# Tuning a minibinder against an archaeal cytidyltransferase-like domain-containing protein

Target sequence: MNEKGKILRDLRRSRVSLQPVSKVFPFSFKNVICGGTFDMLHEGHRFFLGKSITYAKENLTIGVTSDRYVSKFKKVKTQPYIVRAYNVRRFVRKRALFKNINIKIIQINDFLGPLKSDRRKYLLIVTPDMVEKVVAINLLRRRSSLPEVYAVFIPFLKNSTGKRFSSTRIRLLEKVGGAGGI

Starting binder, 73 residues: DDNEAFEKIIFLIADFIAKIRQYEDKDPIEELKKFREEIIEKMKKNKMSKEDAEELLMFLDYVENRAKEFKKQ

The site on this cytidyltransferase-like protein centres on a helix that presents nonpolar V135, A136, L139 and L140, with E132 and K133 toward one end and R143 at the other. Target Y69, F73, F111 and L112 extend the surface. The binder meets it with helices 1 and 3.

All structures and binding effects here come from a model's assessment of the interface, not from measurement. Each trial is compared with the baseline, meaning the best design so far.

## Trial 1: F59L

Binder F59, in helix 3, rests against target V135, A136 and L139. With leucine there, the design comes out behind in the prediction, so F59 stays. The model cannot place the variant reliably, but leucine may be too small to cover this nonpolar patch.

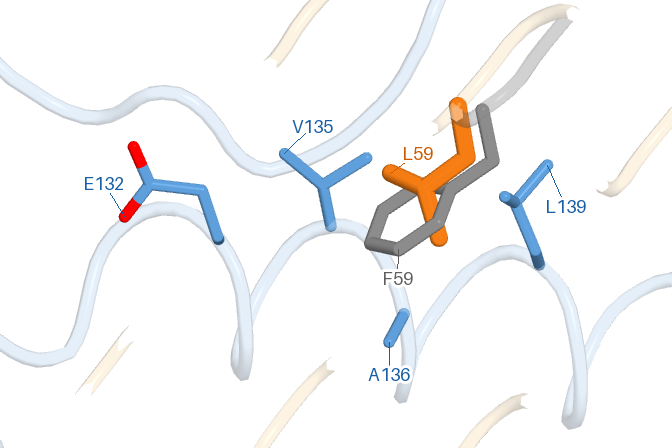
F59L overlaid on the earlier pose, with the old side chain gray, the new one orange, and target E132, V135, A136 and L139 blue. Each close-up shows one of several predicted models, with close polar atoms joined by dashes; some don't hold up in repeat predictions, and the text doesn't count them.

## Trial 2: A14V

Binder A14, in helix 1, touches target K133. Predicted affinity rises with valine, and A14V enters the baseline.

V14 keeps K133 and also reaches target F111, probably filling space that alanine leaves empty. The pose shifts too: binder F11 gains target D110 and L112, binder D15 trades its salt bridge with K133 for a hydrogen bond to target Y69, and binder I10 loses target A136. The benefit may therefore be partly indirect.

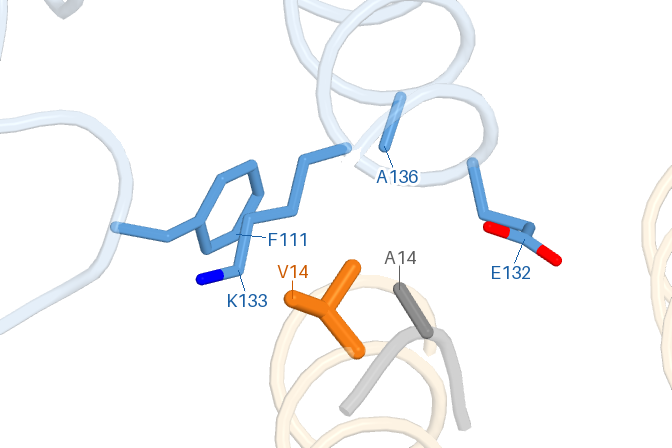
A14V beside target F111, E132, K133 and A136.

## Trial 3: F6D

The ring of binder F6, in helix 1, lies against target L140 and R143. The aspartate variant is far less likely to bind, by the model, and is dropped. No dependable pose emerges. A plausible cause is that a short, charged side chain cannot replace the ring's nonpolar cover of L140, even with an arginine nearby.

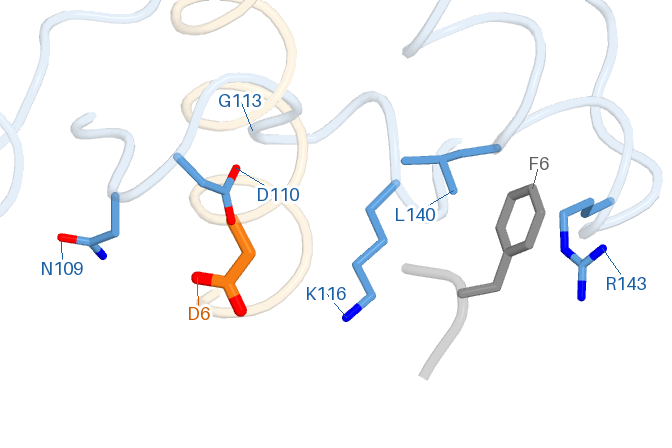
F6D overlaid on the earlier pose, near target D110, K116, L140 and R143.

## Trial 4: A67N

Binder A67, in helix 3, has no consistent contact with the target. Asparagine ranks higher and is carried forward. N67 makes no lasting contact either, so the interface contacts do not explain the gain.

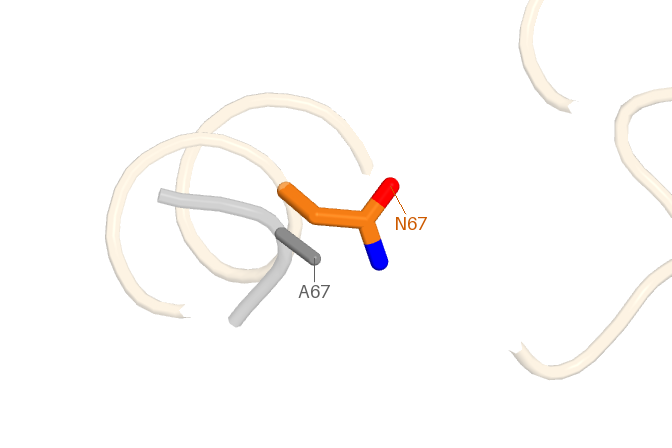
A67N, with no target residue close enough to draw.

## Trial 5: A18T

In helix 1, binder A18 sits against target F73. The change to threonine is expected to enhance affinity, and it joins the baseline. T18 still touches F73 and adds a hydrogen bond to target K133. Threonine seems suited to this mixed spot, offering a methyl group for the ring and a hydroxyl for the lysine.

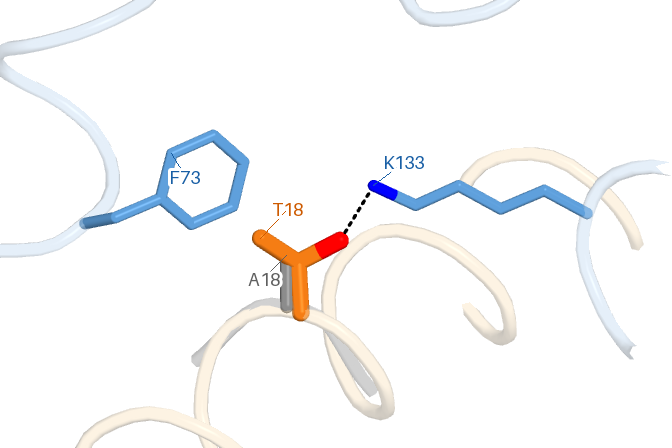
A18T with target F73 and K133.

## Trial 6: R66D

Binder R66, in helix 3, lies along target V131 and E132 and forms a salt bridge with the latter. Reversing the charge makes predicted affinity fall, and the baseline keeps arginine. D66 still touches E132 but no longer reaches V131. The likely problem is that two negative charges now face each other where there was an attractive pair.

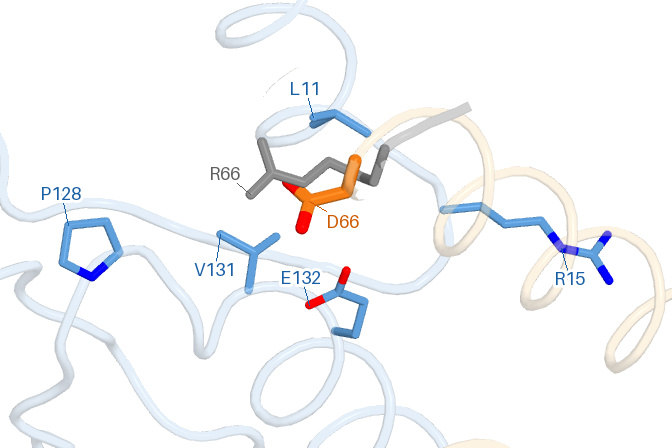
R66D near target P128, V131 and E132.

## Trial 7: N3E

Early in helix 1, binder N3 hydrogen-bonds to target R143. Glutamate ranks about the same and is not adopted.

E3 only grazes R143, so the opposite charges yield no salt bridge. The binder also shifts, bringing its V63 against target E132 and letting its R66 hydrogen-bond to the backbone of target P128. These gains may offset the lost bond.

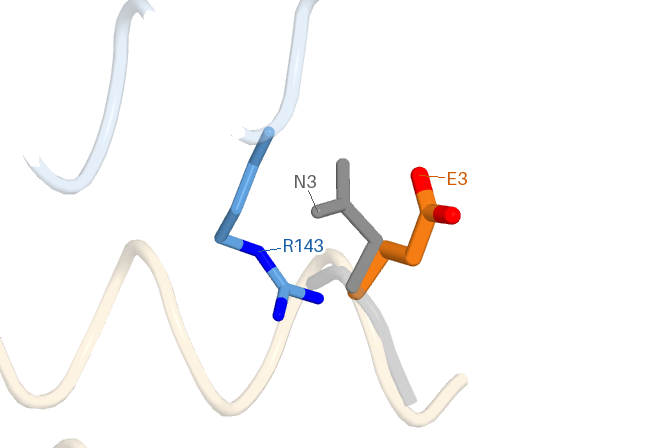
N3E and target R143, with the old binder overlaid on the new pose.

## Trial 8: R21Q and Y62L

Binder R21, in helix 1, forms a salt bridge with target E132 and a hydrogen bond to the backbone of target D129. Binder Y62, in helix 3, contacts target V131, E132 and V135. Together the changes come out ahead in the prediction, and both are kept.

Q21 retains the backbone bond but gives up the salt bridge. L62 keeps E132 and V135 while exchanging V131 for target D10. Binder R66 gains packing and a salt bridge with D10, and binder F59 now touches E132. A smaller residue at 62 may let helix 3 settle better, but neither change is tested alone, so the credit belongs to the pair.

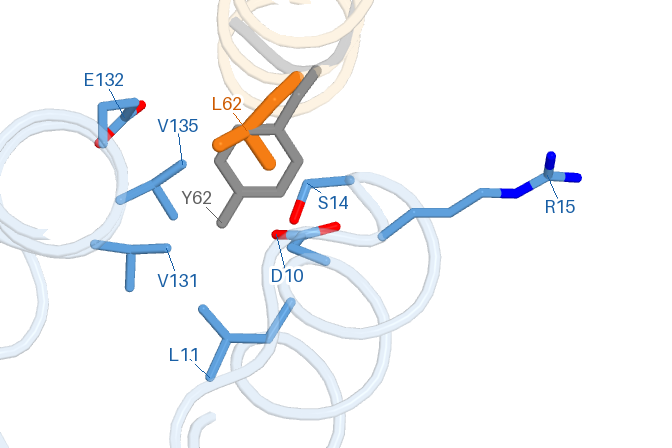
Y62L among target D10, S14, R15, V131, E132 and V135.

## Trial 9: V14F

Binder V14 is tucked against target F111 and K133. Phenylalanine ranks lower, so valine remains. F14 touches the same residues, but binder T18 loses its hydrogen bond to K133. Taken with trial 2, this suggests a space that valine fills well and where a ring disturbs the neighbouring lysine.

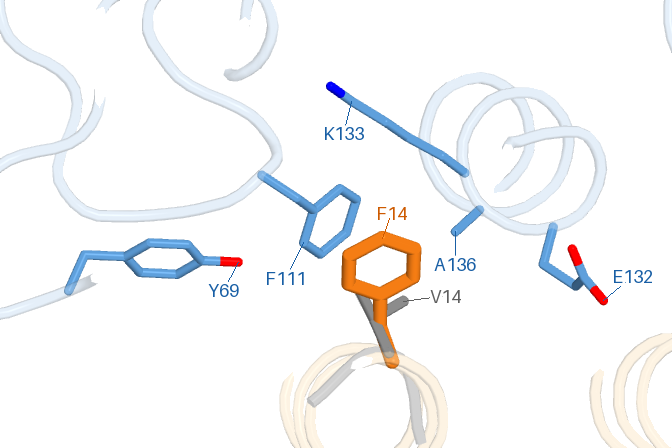
V14F with target Y69, F111, E132, K133 and A136.

## Trial 10: F6L

This change puts another hydrophobic residue at binder F6, which covers target L140 and R143. It is expected to reduce affinity and is set aside. L6 keeps R143 but loses L140. Since both aspartate and leucine fall short, the position probably needs the ring's reach as well as its nonpolar character.

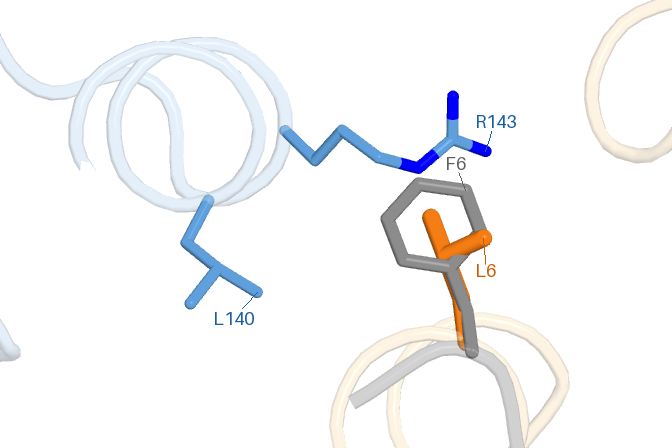
F6L beside target L140 and R143.

## Trial 11: I10V

Binder I10, in helix 1, leans on target L140. Predicted affinity hardly moves with valine, and the baseline retains isoleucine. V10 touches target A136 as well as L140, so the slightly smaller branched side chain appears to do the same job.

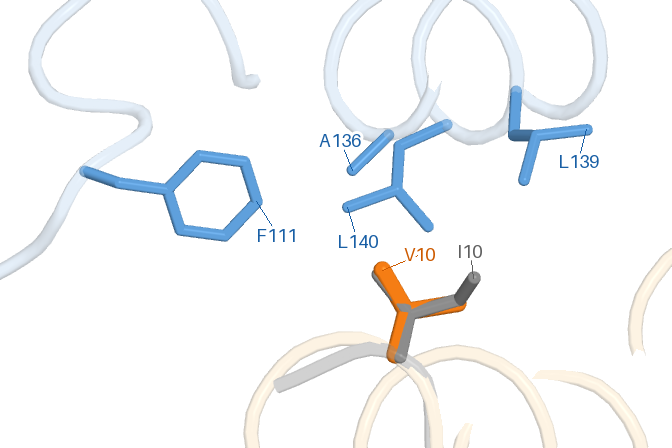
I10V with target F111, A136, L139 and L140.

## Trial 12: F11T

Binder F11, in helix 1, spreads across target loop residues D110, F111 and L112. Threonine comes out level in the prediction, leaving F11 in place. T11 holds only F111, while binder I10 picks up target A136 and L139. That neighbouring packing may compensate for the missing ring.

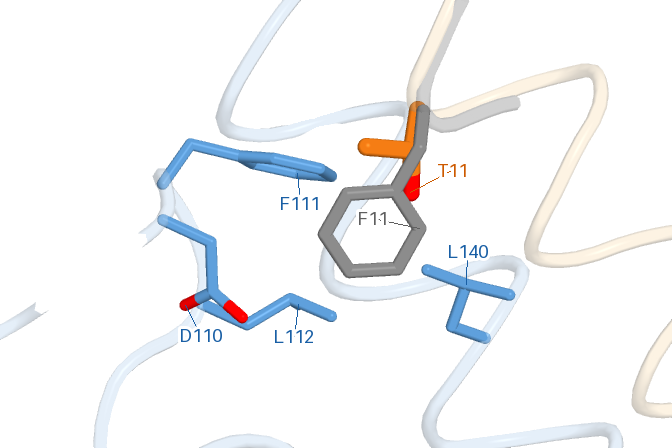
F11T near target D110, F111, L112 and L140.

## Trial 13: I10Y

Here binder I10, against target L140, becomes a tyrosine. Predicted affinity falls sharply, and the change is discarded.

Y10 itself touches target F111, A136 and L140 and hydrogen-bonds to the A136 backbone. Binder F6 and L62 also gain target L139 and I7, respectively. However, binder F6 and E7 both lose L140, and binder F11 loses target D110. Where isoleucine or valine fits, tyrosine probably crowds its neighbours off their contacts.

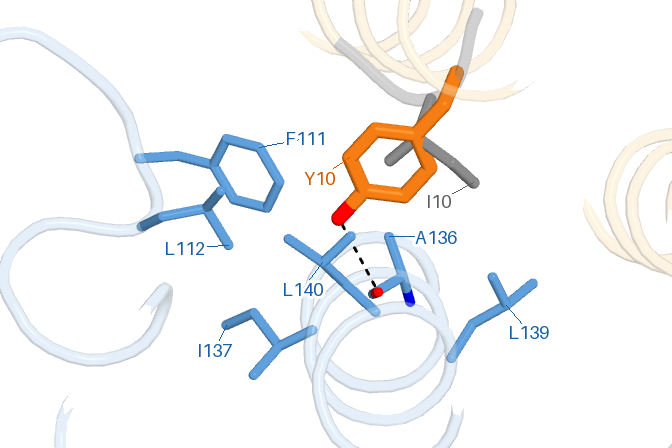
I10Y among target F111, L112, A136, I137, L139 and L140.

## Trial 14: F11G and V63M

Binder F11 covers target D110, F111 and L112, while binder V63, in helix 3, only brushes target E132. By the model, the double variant is less likely to bind, so neither change is kept.

G11 scarcely reaches F111, and M63 remains marginal at E132. Binder Y23 loses target K75, and binder F59 loses target L139. Glycine is a reasonable suspect, since it removes the side chain and tends to destabilize helices, but methionine could also contribute.

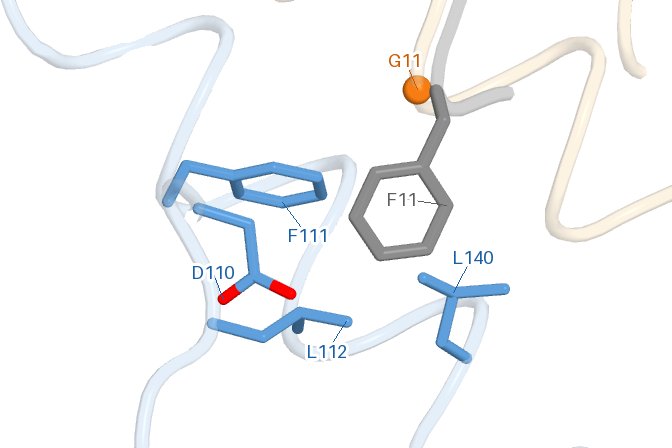
F11G with target D110, F111, L112 and L140.

## Trial 15: D52N

Binder D52, in helix 3, forms a salt bridge with target R143. The ranking is essentially unchanged with asparagine, and D52 stays. N52 hydrogen-bonds to R143, and binder F6 gains target L139. A neutral polar partner seems to serve about as well as a charged one here.

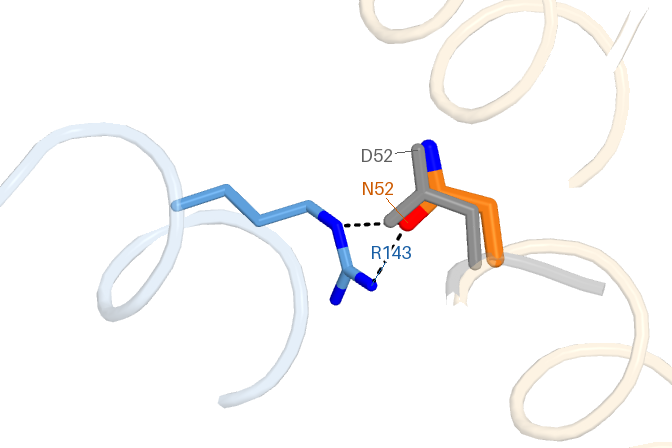
D52N beside target R143.

## The resulting design

The best design is the baseline set in trial 8, carrying A14V, A18T, R21Q, Y62L and A67N. It ranks far higher than the start, and the model is confident in its interface.

Final binder sequence: DDNEAFEKIIFLIVDFITKIQQYEDKDPIEELKKFREEIIEKMKKNKMSKEDAEELLMFLDLVENRNKEFKKQ

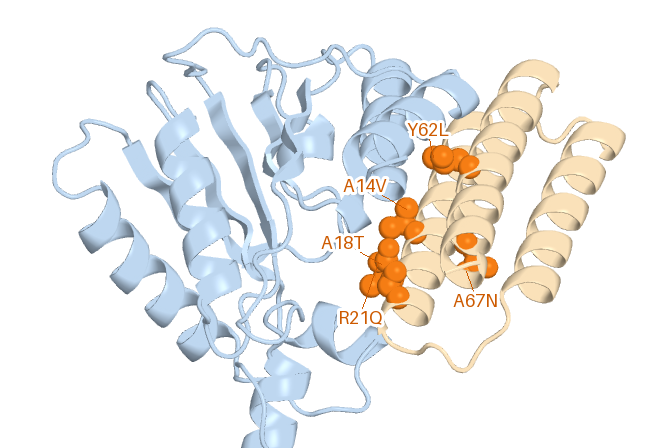
The final complex, with the target pale blue, the binder pale orange, and side chains that differ from the start as orange spheres.

## What this target wants from a binder

The predictions favor phenylalanine at binder positions 6 and 59, covering the nonpolar face of the target helix from V135 to L140. Leucine falls short at both, and aspartate at 6 is much worse. Binder positions 10 and 14 do best with compact branched side chains: isoleucine or valine at 10, and valine at 14. The aromatic replacements tried there are ones to avoid, especially tyrosine at 10. Binder position 11 tolerates threonine, while glycine remains suspect.

Around that core, the model favors binder T18, which joins target F73 and K133, and binder R66, which pairs with target D10 and E132. Aspartate at 66 is disfavored. Binder Q21 and L62 are supported as a pair, and N67 is preferred without a clear structural reason. Near target R143, binder positions 3 and 52 accept the polar alternatives tried with little predicted effect.